Our starting design is an antibody Fv, modelled against a cupin type-2 domain-containing protein. Every structure and binding effect we discuss is computed, and none is measured.

Target sequence: MKVEKSSNIKKLPVEVEGAKKAAIRWLLSKDDGAENFAMRMFELQPGGFTPLHTHPHEHEVFIIEGQGILMYEGKQHKFDAEYVIFVPGNEQHQFKNTGDSVLRFLCIIPASAS

Starting Fv: VH: QVQLVQSGAEVKKPGSSVKVSCKASGGSINDFVLSWVRQAPGQGLEWMGWILPFFEQTNYAQKFQGRVIITADESSNTAYMELNSLKSEDTAVYYCAKNLVEEDGIVIDPFSAGFDIWGQGTMVTVSS VL: DIVLTQTPLSLPVSLGDQASISCRSSQSLLSSDGETYLHWYLQKPGQSPKLLIYKVSNRASGVPDRFSGSGSGTDFTLKISRVEAEDLGVYFCSQDNYNHPVTFGAGTKLELK

The predicted pose of the binder on its target:
Amino acid sequence: MKVEKSSNIKKLPVEVEGAKKAAIRWLLSKDDGAENFAMRMFELQPGGFTPLHTHPHEHEVFIIEGQGILMYEGKQHKFDAEYVIFVPGNEQHQFKNTGDSVLRFLCIIPASAS
Amino acid sequence: QVQLVQSGAEVKKPGSSVKVSCKASGGSINDFVLSWVRQAPGQGLEWMGWILPFFEQTNYAQKFQGRVIITADESSNTAYMELNSLKSEDTAVYYCAKNLVEEDGIVIDPFSAGFDIWGQGTMVTVSS
Amino acid sequence: DIVLTQTPLSLPVSLGDQASISCRSSQSLLSSDGETYLHWYLQKPGQSPKLLIYKVSNRASGVPDRFSGSGSGTDFTLKISRVEAEDLGVYFCSQDNYNHPVTFGAGTKLELK
């Protein structure tokens, strides 16, 4: 059982090619006994972006704060706080912070993808 | 309206490299996809690759993979195409071109239409 | 790569004629978003190409309404209802789906008889 503030969970830089000014916290994962889903929080500084990647797994996303654009199937989808986003598996996508403050969002994936 | 102005003609020897510039005005290069397209004398059009500077993404035609490098410099609002290991068959006019960008509500489609603005072209001649 | 085949390669006309140019693709150009990314350009001698029609039938800004495009799937047509001198040159069809290499037809030269 885990009850913890997200700010107390280790923030790691996203140091893969194609990412910029991006950090991740693994809020809930297999290490906590989560067998079905992993919950991650991304933090993008202004102008930051996630890598342009394709994964077999789907993503369920909730925007906590900030504003940005999702690149998906050649289109850019604007969003801000409280938007929900679903990305099907095997679909190329990328998130970018378009604002002047931090962009924070939750991303839920299958635990098998963690 | 966006305008694209390219660097001047170049004469090169086989085995060398060329770097052509494409300066945008009337809009930011971060707002659109920019492609490089070439046309050998008396021939049709051949797409070389595109850059989407906003996401720092590039995509190259397979024929040019490993020889072409497309970059952008936001501070100068300029894109560049570098073609290495030049051969005589690389003699062509090289164009930069931007896609027509469409926006509908929260959706922006930077790939939505063909190339609505073209640079004036840069003749690159490769000869010994 | 998607191959675009234009016919005819040369189209002699008199001014005032109707002209029709065909573009056939090696596979359907209908994208998963329901759009068809088939475009038409005119290139006059010594000039850069100019966009005429995008996504099959939409006229680009400043293009006269004597130009029209039609088609679906693999077969597409550009029509000029009354050819004017400024319409002479080489016409290219093109496809530019984000997940395919951009390709062009070989061109159709519209020229005076």

Numbering runs sequentially along each chain. Binder residues carry VH or VL, and unprefixed residues belong to the target.

The Fv sits on several strands and their adjoining loops. CDR-H3 lies alongside Gly74 to Lys78, pairing backbone to backbone with Gln76 and Lys78. CDR-H2 covers the patch around Ile69, Met71 and Lys96, while VL meets the turn at Glu73 and Gly74. This design is our first incumbent, the best so far, and each mutant is built from and compared with the incumbent of the moment.

## Mutant 1

We begin with VH F55M + VH F111S + VL D33P. VH Phe55 covers Ile69, Met71, Gln76, Gln94 and Lys96, VH Phe111 rests on Gly74, and VL Asp33 forms a salt bridge with Lys75.

Predicted binding is much weaker. No reliable complex emerges, so we cannot single out a swap.

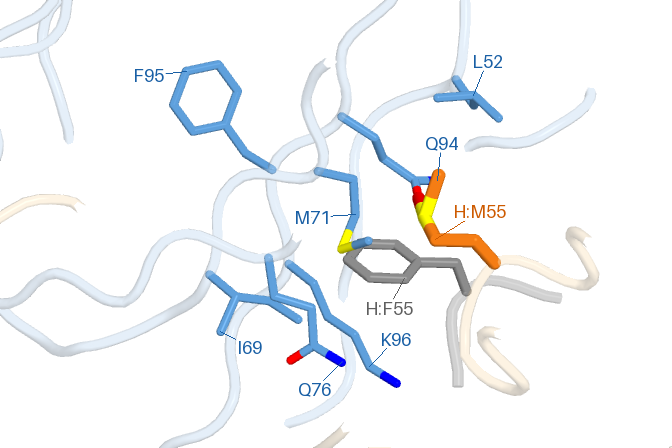
VH F55M near Ile69, Met71 and Lys96, with the old side chain gray, the new one orange and the target blue. Only one of the repeated predictions is pictured each time, with dashes for its possible hydrogen bonds; the text follows the consensus of the predictions, so the two can differ.

## Mutant 2

Next is VH F55Y + VH E56L + VH I106V. Beside VH Phe55, VH Glu56 pairs with Lys20 and touches Phe49. VH Ile106 bonds to the Lys78 backbone.

This mutant is predicted to bind far more weakly, and its placement is uncertain. Leucine cannot keep the salt bridge, which may contribute.

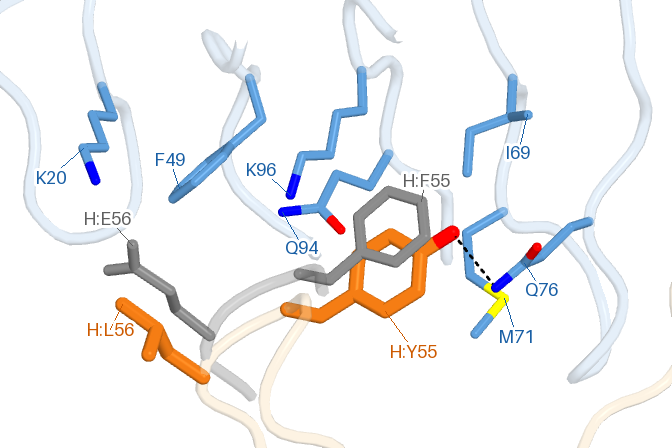
VH F55Y + VH E56L near Lys20, Phe49 and Ile69.

## Mutant 3

Now take VH Q57N + VH P110V + VH S112N. VH Gln57 grazes Leu52 and Gln94, VH Pro110 leans on Gln76, and VH Ser112 has no lasting contact.

The combination is predicted to be advantageous and becomes the incumbent. VH Asn57 hydrogen-bonds to Gln94, and VH Asn112 to the Glu73 backbone. VH Val110 packs against Met71 and Gln76 and bonds to the Gly74 backbone. Valine has the backbone NH that proline lacks, which plausibly extends the strand pairing.

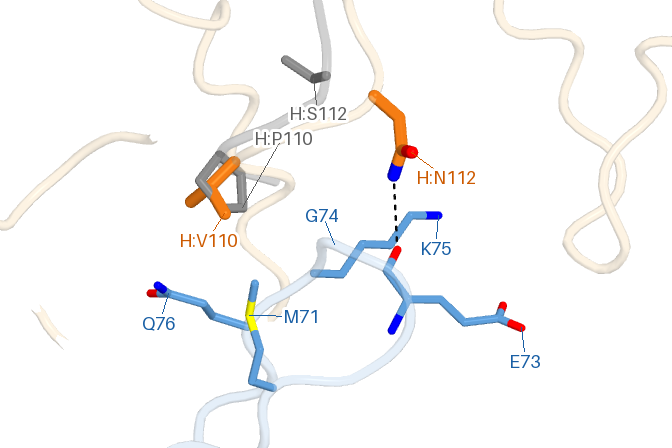
VH P110V + VH S112N beside Met71, Glu73 and Gly74.

## Mutant 4

VH V110P + VH N112D + VL Y98P alters the residues bonded to the Gly74 and Glu73 backbones, along with VL Tyr98, which covers that turn and bonds to Gln92.

The set is predicted to be severely damaging, with no dependable pose. Proline gives up an NH, and aspartate may be repelled by Glu73.

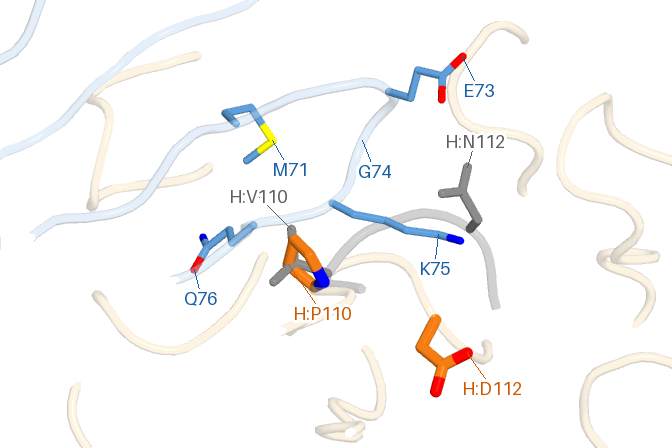
VH V110P + VH N112D beside Glu73, Gly74 and Gln76.

## Mutant 5

In VH D104E + VH I106N + VH V107T, VH Asp104 starts without a stable contact, VH Ile106 pairs with Lys78, and VH Val107 touches Lys75 and His77.

Predicted binding is about the same, so the incumbent stays. VH Asn106 gains a hydrogen bond to Tyr83 and VH Thr107 one to His77, while VL Ser32 loses its bond to Glu73. These changes may cancel.

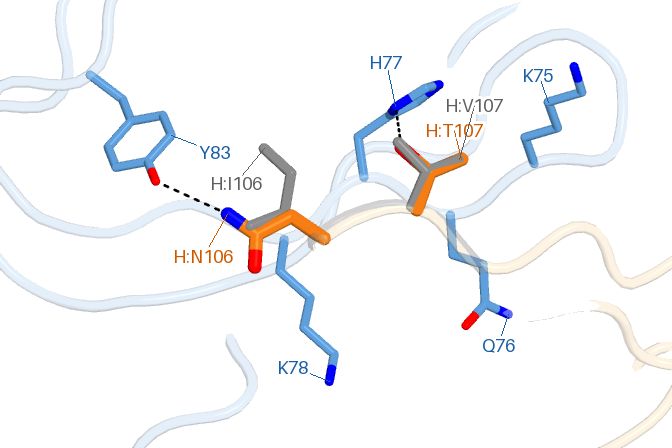
VH I106N + VH V107T near His77, Lys78 and Tyr83.

## Mutant 6

Consider VH F54I + VH I108T + VH F111Y + VH N112H. VH Phe54 touches Ile69, Lys96 and Thr98. VH Ile108, VH Phe111 and VH Asn112 bond to the backbones of Gln76, Gly74 and Glu73, respectively.

Predicted binding is far weaker. Without a trustworthy pose, the cause remains open.

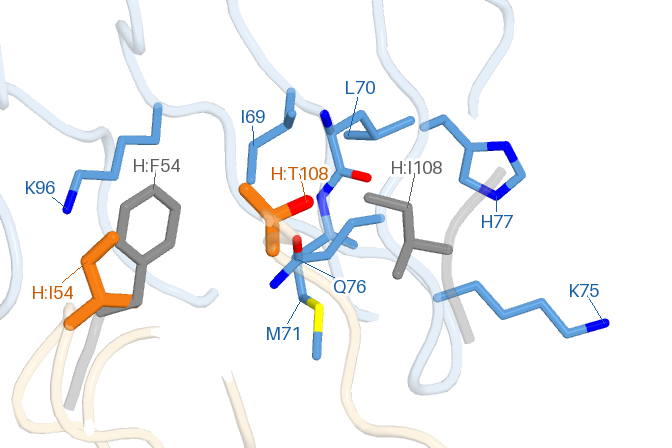
VH I108T + VH F54I, laid onto the incumbent's pose near Ile69, Gln76 and Lys96.

## Mutant 7

VH I106N + VH A113L + VL D96N changes the backbone partner of Lys78 and two residues with no persistent target contact.

The mutant is predicted to bind more tightly, and we carry all three swaps forward. VH Asn106 adds another hydrogen bond to the Lys78 backbone, while the other two still make no steady contact. Since mutant 5 includes this asparagine without benefit, the contacts leave the gain partly unexplained.

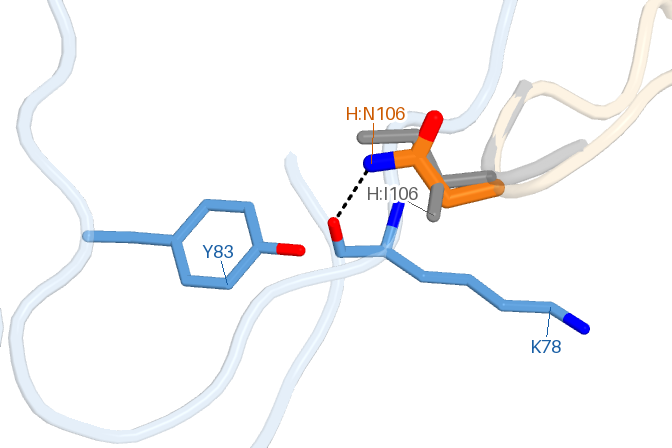
VH I106N beside Lys78 and Tyr83.

## Mutant 8

VH N106I + VH V110P + VH N112S + VL N96D restores four starting residues. The outgoing VH residues bond to Lys78, Gly74 and Glu73, and VL Asn96 has no regular partner.

These reversions are predicted to be very damaging. VH Pro110 loses Met71, the backbone bonds from VH 110 and VH 111 to Gly74 disappear, and VH Ser112 leaves Glu73 unpartnered by that position. This suggests that pairing at the turn matters.

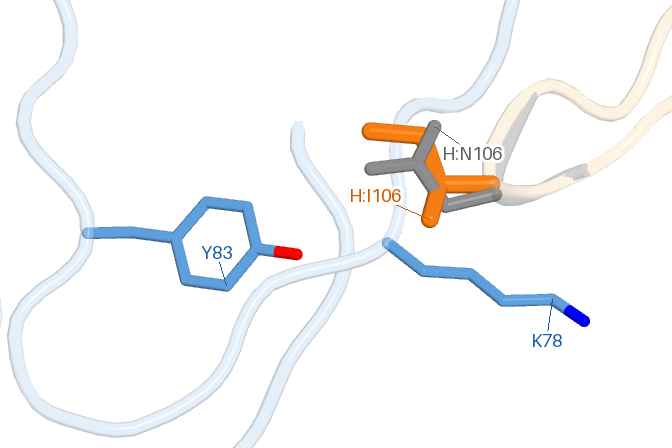
VH N106I next to Lys78 and Tyr83.

## Mutant 9

With VH F54Y + VH F55R + VH V107P, we replace both phenylalanines over Ile69 and Lys96, plus the valine against Lys75 and His77.

Predicted binding is much weaker. VH Pro107 keeps its contacts, but VH Tyr54 loses the backbone bond to Lys96, and VH Arg55 sits near Lys20. Salt bridges to Lys20 and Lys78 vanish. Charge repulsion and lost hydrophobic packing are likely contributors.

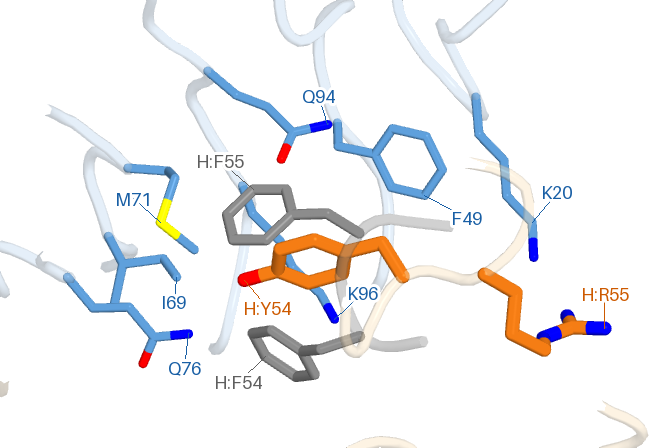
VH F54Y + VH F55R near Lys20, Phe49 and Lys96.

## Mutant 10

Here we have VH F54M + VH V107S + VL S32H. VH Phe54 touches Ile69, Lys96 and Thr98, VH Val107 touches Lys75 and His77, and VL Ser32 bonds to Glu73.

The swaps are predicted to be tolerated, with no clear gain, and are not kept. VH Met54 retains the backbone bond to Lys96, VH Ser107 still touches His77, and VL His32 bonds to Glu73. The ring at VH 54 appears dispensable.

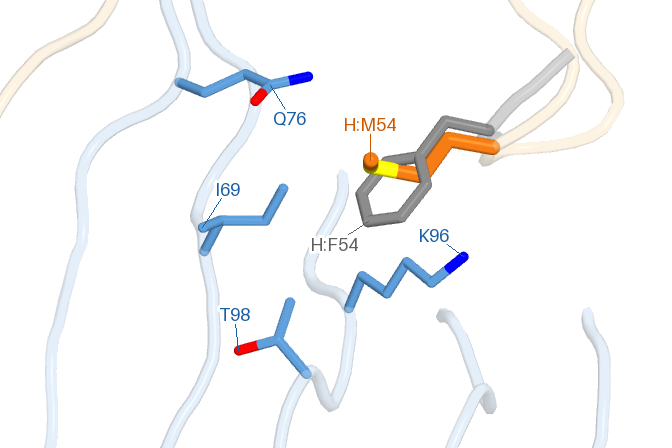
VH F54M near Ile69, Lys96 and Thr98.

## Mutant 11

We turn to VH L52F + VH N106S + VH I108R + VL Y98K. VH Leu52 touches Met71, VH Asn106 and VH Ile108 pair with Lys78 and Gln76, and VL Tyr98 covers Glu73 and Gly74.

This one is predicted to bind more weakly. VH Phe52 keeps Met71 and the backbone pairing survives, but VH Ser106 drops the extra Lys78 bond, VH Arg108 stops packing on Lys78, and VL Lys98 loses Gly74. Thinner packing may explain it.

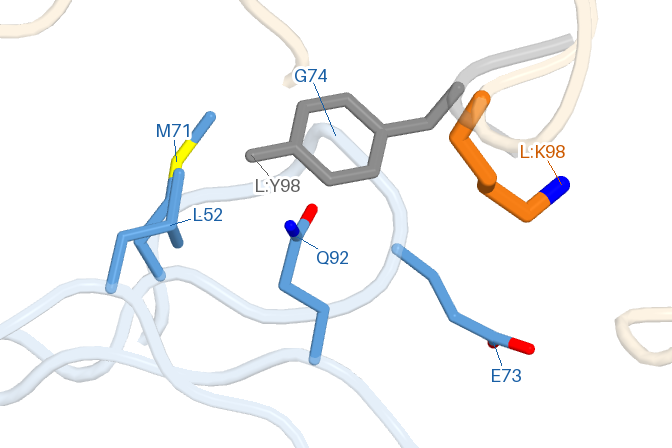
VL Y98K near Glu73, Gly74 and Gln92.

## Mutant 12

VH N106H + VH D109L + VL Y98G replaces residues that contact Lys78, Lys75 and the Glu73–Gly74 turn, respectively.

Binding is predicted to be far weaker. VH His106 keeps the backbone pairing, but VH Leu109 only brushes the target, VL Gly98 loses contact, and VL Tyr37 releases Lys75. Uncovering the turn is probably part of the cost.

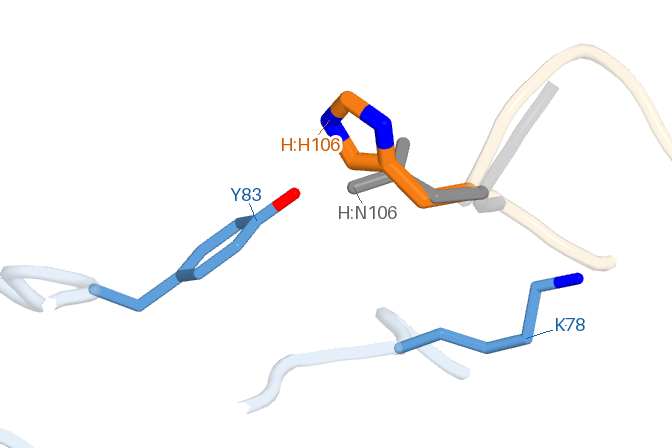
VH N106H beside Lys78 and Tyr83.

## Mutant 13

In VH F111H + VL Y37Q + VL Y98T, three aromatics change. VH Phe111 and VL Tyr98 rest on Gly74, and VL Tyr37 bonds to Lys75.

The trio is predicted to be highly damaging, and the complex cannot be placed reliably. Smaller, polar side chains may cover this turn poorly.

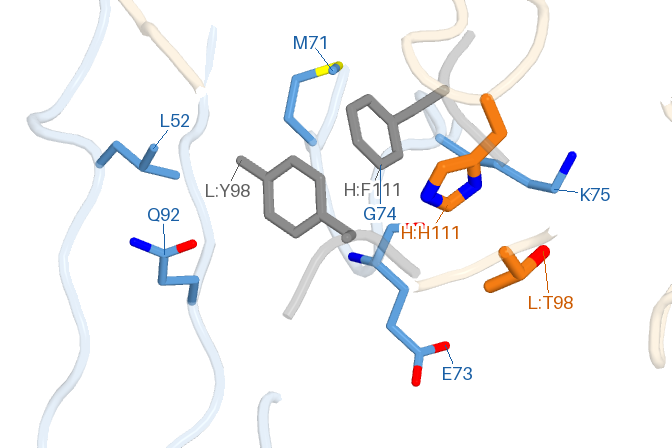
VH F111H + VL Y98T around Glu73, Gly74 and Lys75.

## Mutant 14

Next comes VH V107T + VL N58E + VL A60F + VL Y98W. VH Val107 touches Lys75 and His77, and VL Tyr98 covers the turn. VL Asn58 and VL Ala60 make no sustained contact.

Predicted binding is stronger, giving us a new incumbent. VL Trp98 spans Leu52, Met71, Glu73 and Gly74 and bonds to Gln92. VH Thr107 bonds to His77, while the other two remain off the interface. The broad indole is a plausible source of the gain, though no mutant isolates it.

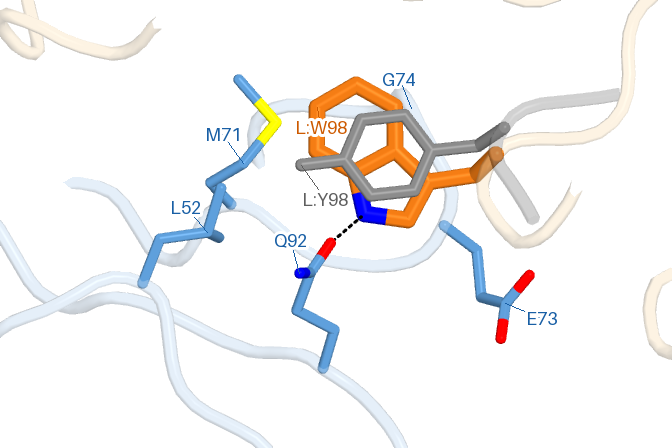
VL Y98W among Leu52, Met71, Glu73 and Gln92.

## Mutant 15

Now consider VH F54W + VH F55I + VH N57S + VH F111K. VH Phe54 bonds to Lys96, VH Phe55 covers Ile69 and Met71, VH Asn57 bonds to Gln94, and VH Phe111 holds Gly74.

The mutant is predicted to bind more weakly. VH Lys111 keeps the Gly74 contacts, but VH Trp54 merely skims the surface and VH Ile55 shifts toward Phe49 and Leu52. The Gln94 bond and Lys20 salt bridge disappear, suggesting that CDR-H2 no longer seats well.

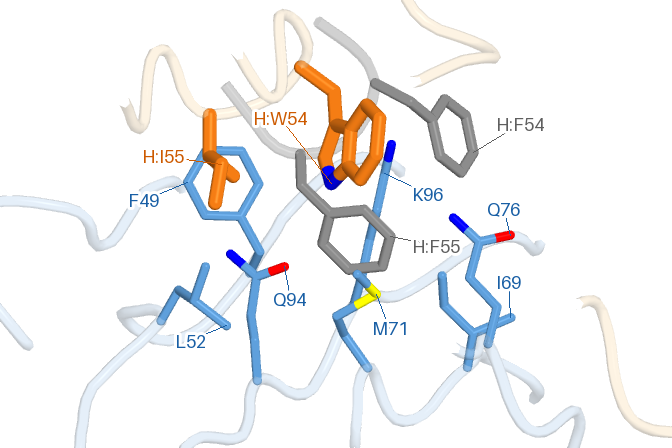
VH F55I + VH F54W near Phe49, Ile69 and Lys96.

## Mutant 16

VH F54G + VH F55M + VL D33S replaces the phenylalanines against Lys96 and the Ile69–Met71 patch, and the aspartate paired with Lys75.

This mutant is predicted to bind more tightly and takes over as incumbent. VH Gly54 keeps the Lys96 backbone bond. VH Met55 covers Ile69 and Met71 and adds a backbone bond to Gln94. VL Ser33 hardly reaches Lys75, but VL Glu35 takes up the salt bridge. Mutant 1 carries the same methionine, so context evidently matters, and glycine may give the loop room to settle.

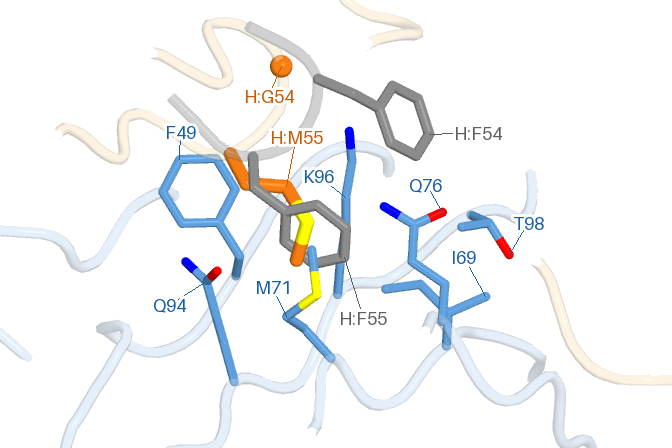
VH F55M + VH F54G near Ile69, Gln94 and Lys96.

## What the predictions favor

The best design combines the swaps of mutants 3, 7, 14 and 16. It is predicted to bind much more tightly than the start, with a confidently modelled interface.

Final Fv: VH: QVQLVQSGAEVKKPGSSVKVSCKASGGSINDFVLSWVRQAPGQGLEWMGWILPGMENTNYAQKFQGRVIITADESSNTAYMELNSLKSEDTAVYYCAKNLVEEDGNTIDVFNLGFDIWGQGTMVTVSS VL: DIVLTQTPLSLPVSLGDQASISCRSSQSLLSSSGETYLHWYLQKPGQSPKLLIYKVSERFSGVPDRFSGSGSGTDFTLKISRVEAEDLGVYFCSQNNWNHPVTFGAGTKLELK

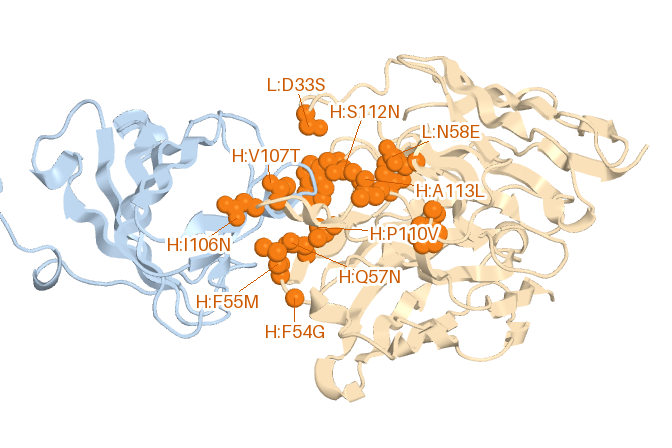
The final complex, with the target pale blue, the binder pale orange and side chains that differ from the start as orange spheres.

Because the swaps come in groups, single-position preferences are inferences. The predictions favor a CDR-H3 that pairs its backbone with Gly74, Gln76 and Lys78, with valine at VH 110 and isoleucine at VH 108. Small polar side chains at VH 106, VH 107 and VH 112 supply further hydrogen bonds. The Glu73–Gly74 turn suits aromatic cover from VH Phe111 and VL Trp98.

In CDR-H2, they favor a hydrophobic VH 55 over Ile69 and Met71, a VH 54 that preserves the backbone bond to Lys96, and VH Asn57 facing Gln94. Acidic side chains at VH 56, VH 103 and VL 35 complement Lys20, Lys78 and Lys75.

They argue against returning proline to VH 110, enlarging VH 54, placing positive charge at VH 55, or removing the ring at VL 98.